# A nanobody against the addiction module toxin RelE

The target is RelE from Yersiniaceae, the toxin of a bacterial toxin–antitoxin pair. The site is mostly helical, with a hydrophobic patch beside a run of acidic side chains.

Target sequence: MYDVTVLPAAQKELRKLPMPLYVSLVDAIEELEFHGPALQDPQVRYVGNGMREVRVTTQDGLGRAFYFFMQGRRIYVVHILHKKTAKTPRQDLELAIERMKNIKRNEYERC

Starting nanobody: QVQLQESGGGLVQPGGSLRLSCAASGTTVERSVLGWYRQAPGKERELVASISPKFENGYAESVEGRFTISRDNVKNTLYLQMNSLKPEDTAMYYCRDFRRKSWGQGTQVTVSS

Computed backbone of the complex, before any changes:
């Protein structure tokens, strides 16, 4: 099994979702614990820089969770997106990548 | 094979309380994303409460502060504590395992004077 960490900023974003979308994303994130890299298309999309995205759809729209793998069977969920408009996902991907880089920098300094 | 069996429904006066139970087999409530739904006559089934292994419980706005979802991992049972019941809470209540997409048979809750 993998150790999944949802960043505090991502937890805050998750709590803002409509309840059905929240529950569906929580279920998908917990599936990462058991499947890790085996969780693939069509649920999962590679979005560059080692970042992956898991998607869920409900009557309340599309929910996305951005995550990446670290050594030692660790997964970090760094950003949650609820698509309510036709906004570009590039800003959200850049935020996710920025959070990932901060985590990797801190892990390197810790060791 | 997942089996879910609800109980604890009944007739209660406004302001009263009930505790619903959902006995599970074929799945482990400790490791499952579970929820309570309700369906009033002529309405769609709505999610009212959710619980997961690692995340905060969820509540519909209409029940927040009055309903509490919980579980007993030893008995492998999901609960819904319903306080300050109102006539609009009258519905058939169902538990669900989200991963397995399983439903129970339902238990009727009726709130009337």
């Amino acid at each position: 099994m993998y150790d999944v960490t949802v960043l505090p900023a991502a937890q805050k974003e998750l709590r803002k979702l409509p309840m059905p979308l929240y529950v569906s994303l929580v279920d998908a994130i917990e599936e990462l614990e058991f499947h890790g890299p085996a969780l693939q298309d069509p649920q999962v999309r590679y979005v560059g820089n080692g970042m992956r995205e898991v998607r869920v759809t409900t009557q309340d729209g599309l929910g996305r969770a951005f995550y990446f793998f670290m050594q030692g069977r660790r997964i970090y969920v760094v950003h949650i997106l609820h698509k309510k408009t036709a906004k570009t996902p590039r800003q959200d991907l850049e935020l996710a990548i920025e959070r990932m880089k901060n985590i990797k920098r801190n892990e390197y300094e810790r060791c | 094979q997942v089996q879910l069996q609800e109980s604890g429904g009944g007739l209660v006066q406004p302001g009263g309380s009930l505790r619903l139970s959902c006995a599970a087999s074929g799945t482990t409530v400790e490791r499952s994303v579970l929820g309570w739904y309700r369906q009033a006559p002529g309405k769609e089934r709505e999610l009212v409460a959710s619980i997961s292994p690692k995340f905060e419980n969820g509540y519909a706005e209409s029940v927040e502060g009055r309903f509490t979802i919980s579980r007993d991992n030893v008995k492998n049972t999901l609960y819904l504590q319903m306080n300050s019941l109102k006539p609009e809470d009258t519905a058939m209540y169902y538990c669900r395992d989200f991963r397995r997409k399983s439903w129970g048979q339902g238990t009727q809750v009726t709130v009337s004077s």

Residues are numbered sequentially along each chain, not by an antibody scheme. The target's patch includes Val6, Leu14, Val26 and Ile29, with Met19, Tyr22 and Val23 nearby, and its acidic run comprises Asp27, Glu30, Glu31 and Glu33. All structures and shifts in binding described here are computed, not measured. Each mutant is made from and compared with the working design, the best so far, which is at first the starting nanobody. Changes always refer to the binder.

1. In p.Phe55Asp/p.Arg99Trp, CDR2 gives up a ring that lies against target Val6, Leu14, Val26, Ile29 and Glu30. CDR3 gives up an arginine that bonds to the side chain and backbone of target Asp27 and touches Glu31. The pair is predicted to destabilize the complex greatly. No reliable pose emerges, but both changes look chemically mismatched: a carboxylate faces a hydrophobic patch, and a bulky ring faces acids.

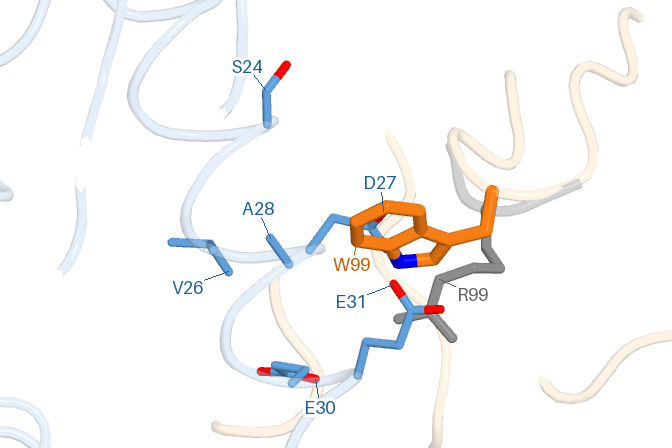
The p.Arg99Trp change, laid onto the earlier pose near target Asp27 and Glu31, with the old side chain gray, the new one orange and target residues blue. Dashes in these pictures mark polar contacts in a single prediction; the description keeps to bonds found in a majority of the models.

2. Mutant p.Ser52Pro/p.Phe98Tyr replaces a CDR2 serine that grazes target Val26 and Glu30, and a CDR3 ring that rests on target Val23. It is computed to be unfavorable. Pro52 meets target Val26 and Tyr98 reaches Asp27 as well as Val23, but binder Phe55 loses target Ile29. Proline may distort the loop that presents this ring, although neither change is tested alone.

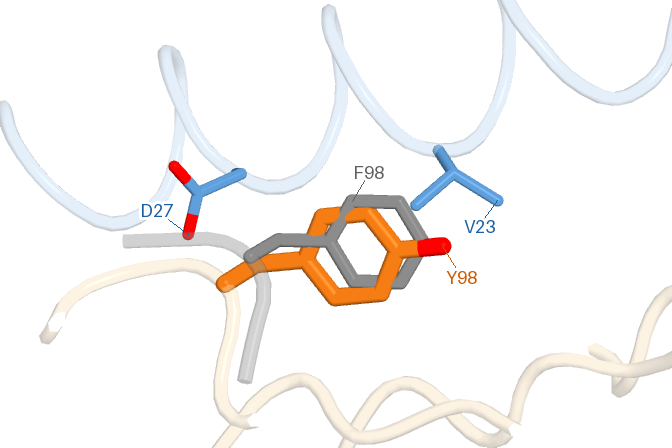
The p.Phe98Tyr change beside target Val23 and Asp27.

3. With p.Phe55Tyr/p.Gly58Glu, the ring in the hydrophobic patch acquires a hydroxyl, and a CDR2 glycine that only brushes target Met19 acquires an acidic side chain. The changes are predicted to destabilize the complex. Glu58 lies against target Met19 and Tyr22, but Tyr55 loses target Leu14 and Ile29, and the backbone of binder Glu56 no longer bonds to Tyr22. The patch may accommodate a polar hydroxyl poorly.

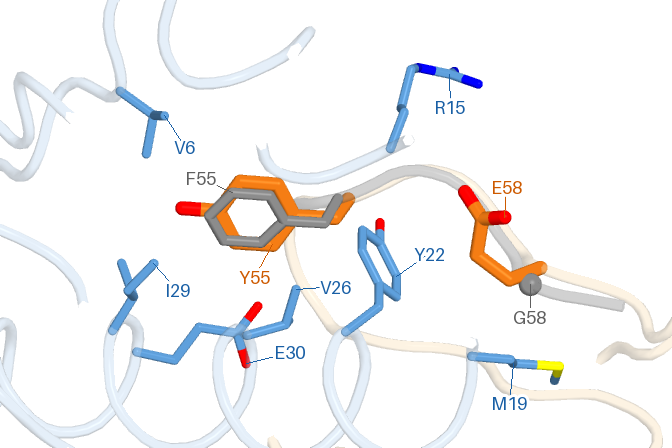
The p.Phe55Tyr/p.Gly58Glu changes with target Val6, Met19, Tyr22, Val26 and Glu30.

4. Mutant p.Glu56Tyr/p.Phe98Leu alters a CDR2 glutamate that forms a salt bridge with target Arg15 and, through its backbone, a hydrogen bond to Tyr22. It also replaces the ring on target Val23. The computed effect is strongly unfavorable. The nanobody cannot be placed with confidence, so loss of the charge pair is only a possible cause.

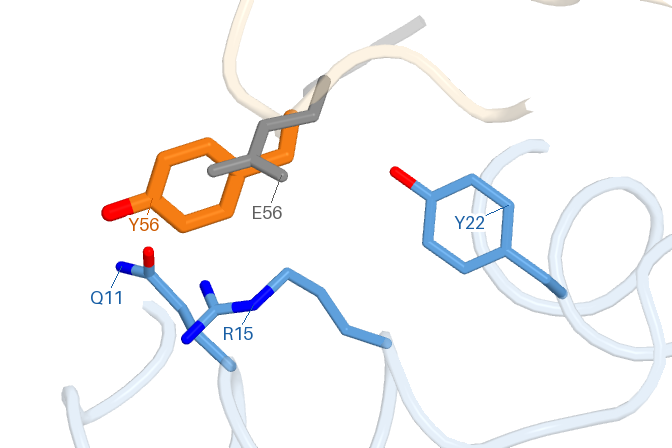
The p.Glu56Tyr change near target Gln11, Arg15 and Tyr22.

5. The combination p.Phe55Tyr/p.Phe98Leu changes both the ring in the target's hydrophobic patch and the ring on its Val23. Destabilization of the complex is predicted. Leu98 keeps the Val23 contact and binder Arg99 gains a salt bridge to target Glu31, but Tyr55 again misses target Ile29. That this loss recurs with a different companion change suggests that tyrosine fits the patch less well than phenylalanine.

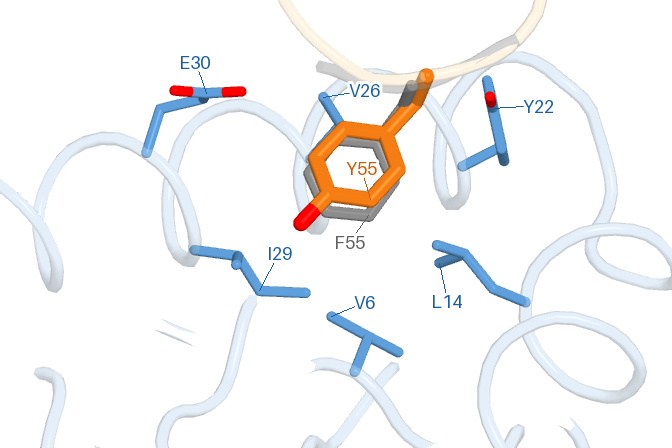
The p.Phe55Tyr change among target Val6, Leu14, Val26, Ile29 and Glu30.

6. Both residues changed in p.Val33Pro/p.Arg99Phe meet target Asp27: Val33 of CDR1 by packing, and Arg99, which also touches target Glu31, by a salt bridge and a hydrogen bond. The mutant is computed to be highly unfavorable. It yields no dependable pose. Phenylalanine cannot donate side-chain hydrogen bonds to the acids, and proline may disturb the CDR1 backbone, so either could be responsible.

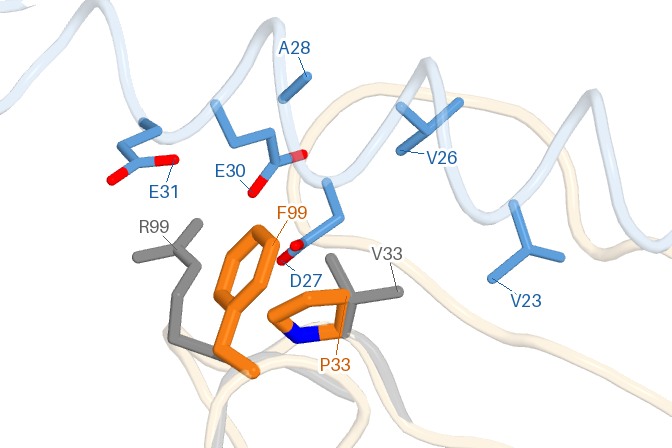
The p.Val33Pro/p.Arg99Phe changes, laid onto the earlier pose near target Val26, Asp27 and Glu31.

7. In p.Pro53Phe/p.Phe98Tyr, a CDR2 proline resting on target Glu30 becomes aromatic, and the ring on target Val23 gains a hydroxyl. This is predicted to stabilize the complex, and the mutant becomes the working design. The backbone of Phe53 bonds to Glu30, while Tyr98 spans target Val23 and Asp27. Elsewhere, binder Ser52 bonds to target Glu30, binder Arg31 pairs with target Glu33, and binder Val33 reaches target Val26. Removing proline may let CDR2 settle against the helix, though the credit cannot be divided between the changes.

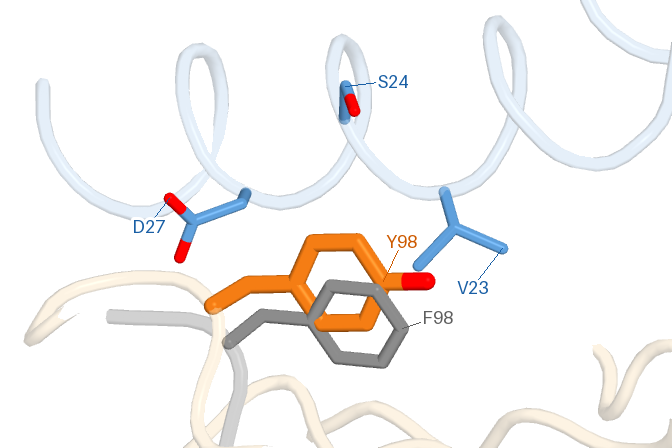
The p.Phe98Tyr change with target Val23, Ser24 and Asp27.

8. Mutant p.Lys54Leu/p.Glu56Pro lies wholly in CDR2. Lys54 forms a salt bridge with target Glu33, bonds to the backbone of target Val4 and uses its own backbone to bond to Glu30, while the backbone of Glu56 bonds to target Tyr22. The pair is computed to be unfavorable. The bonds to Glu30 and Tyr22 survive, and Leu54 lies against Glu30 and Glu33, but the salt bridge and the Val4 bond are gone. Losing lysine's charged tip is a plausible cost.

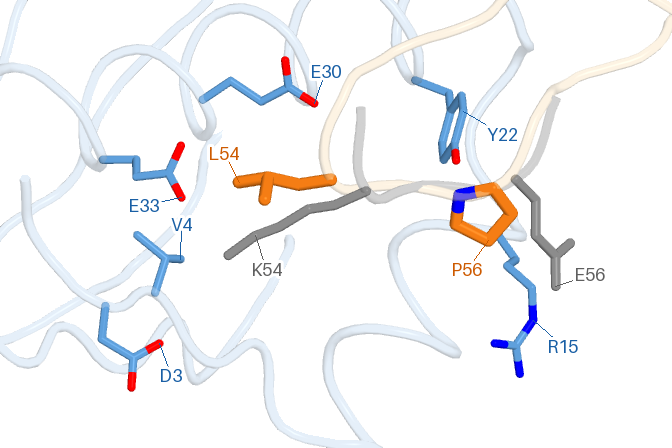
The p.Lys54Leu/p.Glu56Pro changes near target Val4, Tyr22, Glu30 and Glu33.

9. The changes p.Phe53Arg/p.Glu56Pro affect residues whose backbones bond to target Glu30 and Tyr22, respectively. They are predicted to stabilize the complex, and both are carried forward. The backbone bonds persist, Arg53 takes over from binder Arg31 in pairing with target Glu33, and binder Arg99 gains a salt bridge to target Glu31. A more positive loop probably suits this acidic surface. Since Pro56 is acceptable here, Leu54 looks the likelier liability in mutant 8.

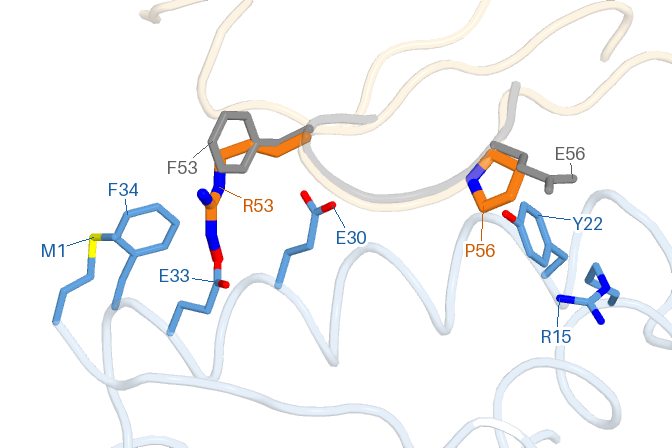
The p.Phe53Arg/p.Glu56Pro changes with target Tyr22, Glu30, Glu33 and Phe34.

10. Mutant p.Phe55Leu/p.Arg99Tyr puts a smaller hydrocarbon in the hydrophobic patch and replaces the arginine that now pairs with target Asp27 and Glu31. A large destabilization is predicted. Leu55 keeps target Val6, Val26 and Ile29 but loses Leu14 and Glu30, and Tyr99 finds no lasting partner. A new salt bridge from binder Lys54 to target Asp3 apparently cannot offset the thinner packing and the lost charge pairs.

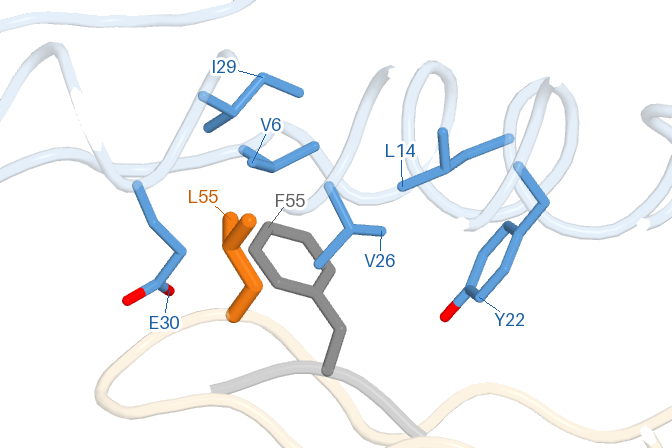
The p.Phe55Leu change among target Val6, Leu14, Val26 and Ile29.

11. In p.Arg53Ser/p.Phe55His, the arginine paired with target Glu33 becomes small and neutral, and the ring in the patch becomes polar. The result is computed to be strongly unfavorable. Both new residues hydrogen-bond to target Glu30, but the salt bridge from position 53 disappears, binder Arg31 leaves target Phe34, and His55 retains only Val26 of the target's patch. A hydrogen bond seems a poor substitute for covering that nonpolar surface.

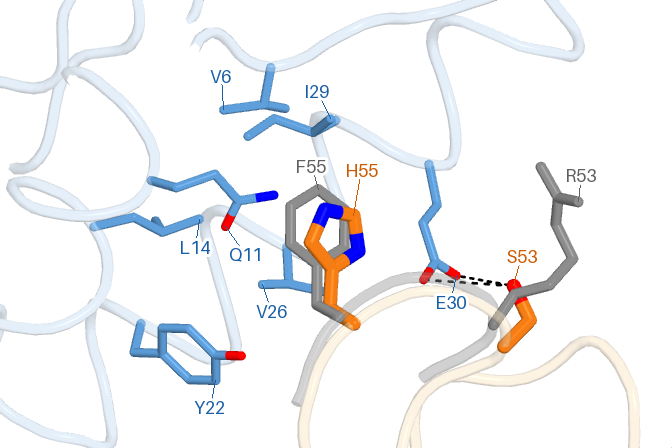
The p.Arg53Ser/p.Phe55His changes near target Val6, Leu14, Val26, Ile29 and Glu30.

12. Mutant p.Ser50Lys/p.Phe55Thr replaces a small CDR2 residue lying against target Val23, together with the ring that covers the patch. It is predicted to destabilize the complex severely. No trustworthy pose is available to show why. Threonine is probably too short to span the patch, and lysine may bring unwelcome bulk and charge next to Val23.

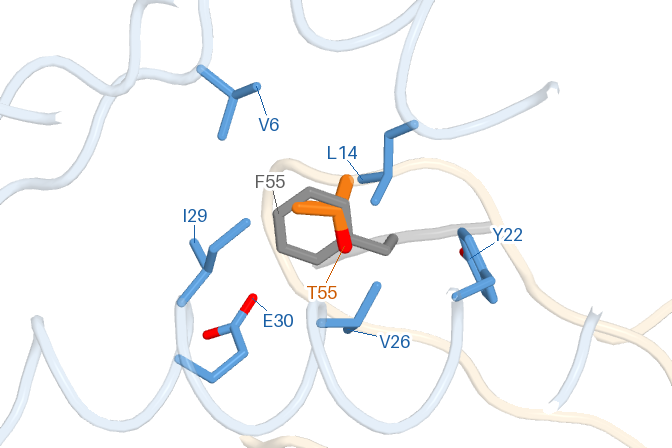
The p.Phe55Thr change with target Val6, Leu14, Val26 and Ile29.

13. The neighboring CDR3 changes p.Tyr98Gly/p.Arg99Leu remove the ring on target Val23 and Asp27 and the charge paired with Asp27 and Glu31. Their computed effect is very unfavorable. Gly98 scarcely reaches Asp27, and Leu99 merely rests on Glu31. Binder Val33 gains contact with target Glu30, while binder Arg31 loses target Phe34. CDR3 probably suffers from giving up packing and polar bonds together, and glycine may also loosen it.

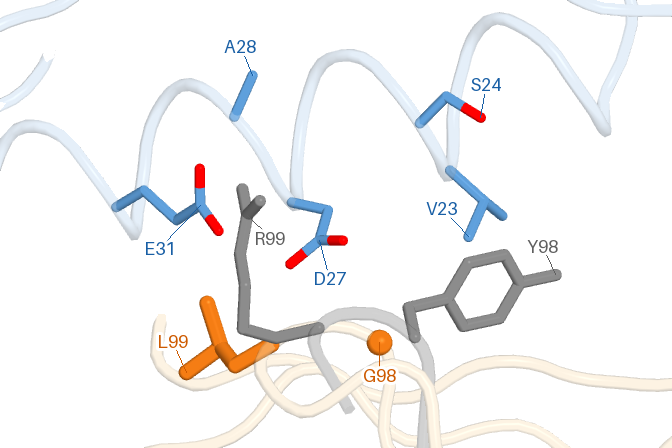
The p.Tyr98Gly/p.Arg99Leu changes beside target Val23, Asp27 and Glu31.

14. With p.Val33Lys/p.Tyr98Arg, positive charges replace the valine on target Val26 and Asp27 and the tyrosine on target Val23 and Asp27. The complex is predicted to be destabilized. Lys33 pairs with target Glu31 and Arg98 with Asp27, but Lys33 no longer touches Val26. Binder Arg99 loses its bridge to Asp27 and its packing against Glu31, and binder Arg31 leaves target Phe34. The new charges may simply compete for acids that already have a partner.

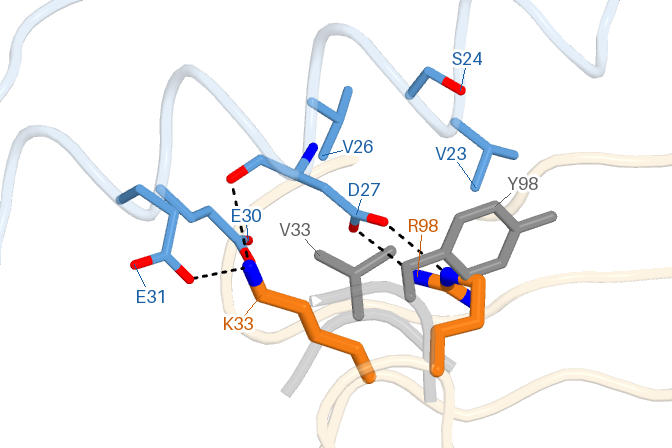
The p.Val33Lys/p.Tyr98Arg changes with target Val23, Val26, Asp27 and Glu31.

15. Mutant p.Arg53Ser/p.Arg99Ser removes the arginine paired with target Glu33 and the one paired with target Asp27 and Glu31. Predicted stability is essentially unchanged, and the working design stays as it is. Ser53 hydrogen-bonds to target Glu30 and Ser99 to Asp27 and Glu31, although binder Arg31 loses target Phe34. Small hydrogen-bond donors can apparently stand in for these charges. This also points to His55 as the main liability in mutant 11.

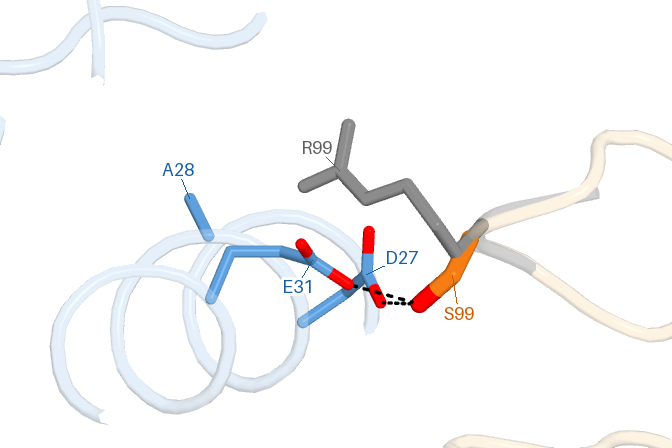
The p.Arg99Ser change near target Asp27, Ala28 and Glu31.

16. In p.Ser52Lys/p.Arg53His, the serine bonded to target Glu30 becomes long and charged, and histidine replaces the arginine that bonds to Glu30 through its backbone and pairs with target Glu33. The mutant is computed to be highly unfavorable. Its pose is uncertain. Because position 53 accepts quite different residues, crowding by lysine at position 52 is a reasonable but unproven explanation.

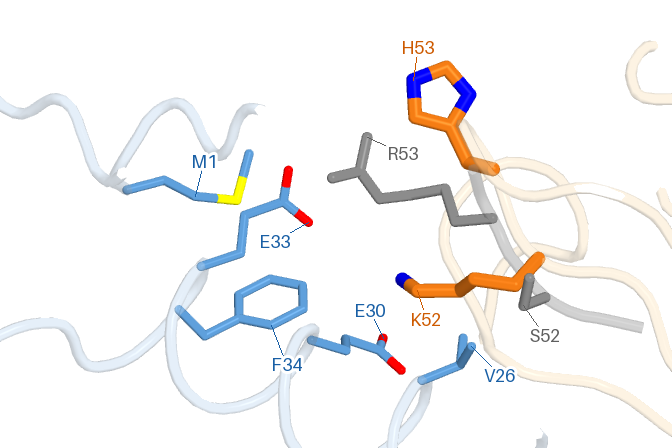
The p.Ser52Lys/p.Arg53His changes with target Val26, Glu30, Glu33 and Phe34.

17. Mutant p.Ser50Val/p.Tyr98Phe removes hydroxyls from the serine on target Val23 and the tyrosine on target Val23 and Asp27. It is predicted to destabilize the complex greatly. Yet the old contacts remain, Val50 adds target Tyr22, Phe98 adds target Ser24, and binder Arg99 gains a bond to the backbone of Asp27. The contacts do not explain this result.

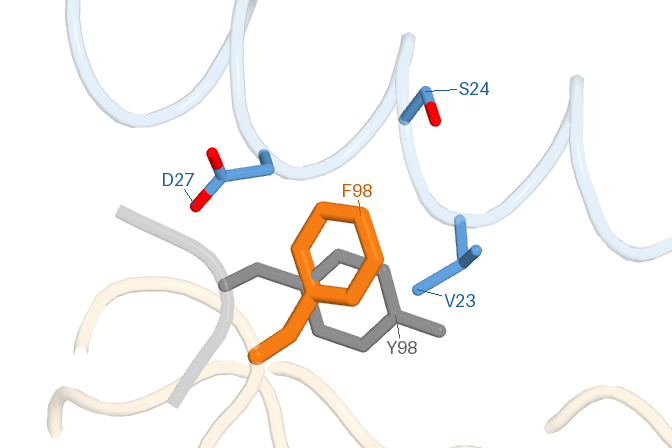
The p.Tyr98Phe change beside target Val23, Ser24 and Asp27.

18. The changes p.Arg31Leu/p.Arg100Tyr replace a CDR1 arginine that rests on target Phe34 and a CDR3 arginine with no persistent target contact. They are computed to be favorable, and both enter the working design. Neither new residue touches the target consistently, and binder Arg99 loses its salt bridge to target Asp27. The contacts do not account for the gain, which might arise indirectly through loop shape.

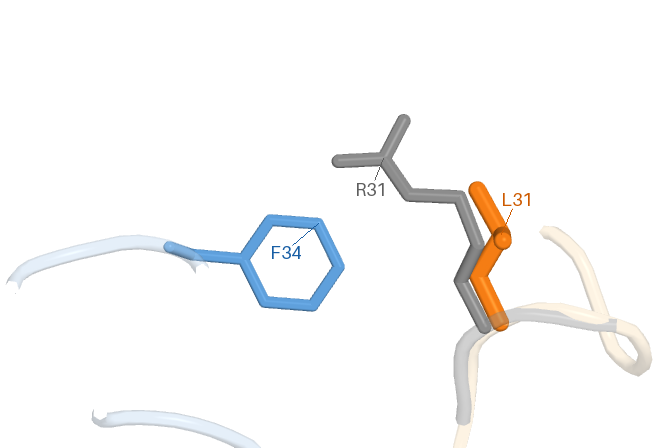
The p.Arg31Leu change near target Phe34.

Mutant 18 is the best design overall. It differs from the start by p.Arg31Leu/p.Pro53Arg/p.Glu56Pro/p.Phe98Tyr/p.Arg100Tyr and is predicted to form a much more stable complex, with a confidently modeled interface.

Final nanobody: QVQLQESGGGLVQPGGSLRLSCAASGTTVELSVLGWYRQAPGKERELVASISRKFPNGYAESVEGRFTISRDNVKNTLYLQMNSLKPEDTAMYYCRDYRYKSWGQGTQVTVSS

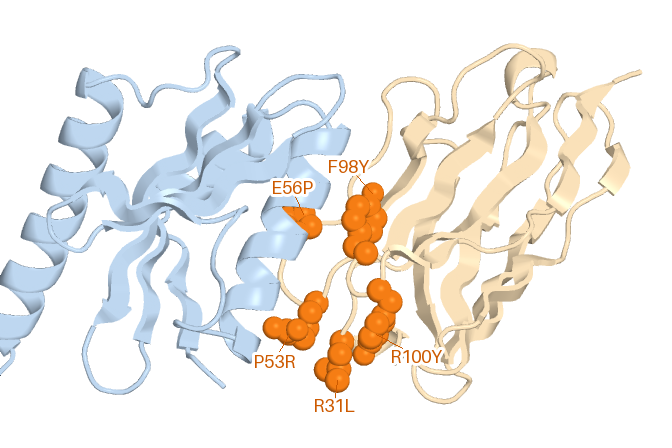
The whole final complex, with the target pale blue, the binder pale orange and side chains that differ from the start as orange spheres.

Against this target, the predictions favor phenylalanine at binder position 55, covering target Val6, Leu14, Val26 and Ile29. Every mutant with a smaller or more polar residue there fares worse, although each carries a second change. Packing continues along the helix, with binder Val33 on target Val26 and Asp27, framework Leu47 on target Met19 and Val23, binder Ser50 on Val23, and binder Tyr98 across Val23 and Asp27.

Opposite the acids, the predictions favor hydrogen-bond donors. Binder Ser52 and the backbone at positions 53 and 54 hold target Glu30, binder Arg53 and Lys54 pair with target Glu33, and binder Arg99 pairs with target Glu31. Serines at 53 and 99 together serve about as well as the arginines. Position 56 bonds to target Tyr22 through its backbone and accepts proline, while binder Leu31 and Tyr100 are favored as a pair without steady contact.

Because all changes come in pairs, the cautions are inferences. The predictions argue against bulky, largely nonpolar side chains at binder position 99, leucine at 54, glycine at 98, replacement of the small serines at 50 and 52, and extra positive charges crowded around target Asp27 and Glu31.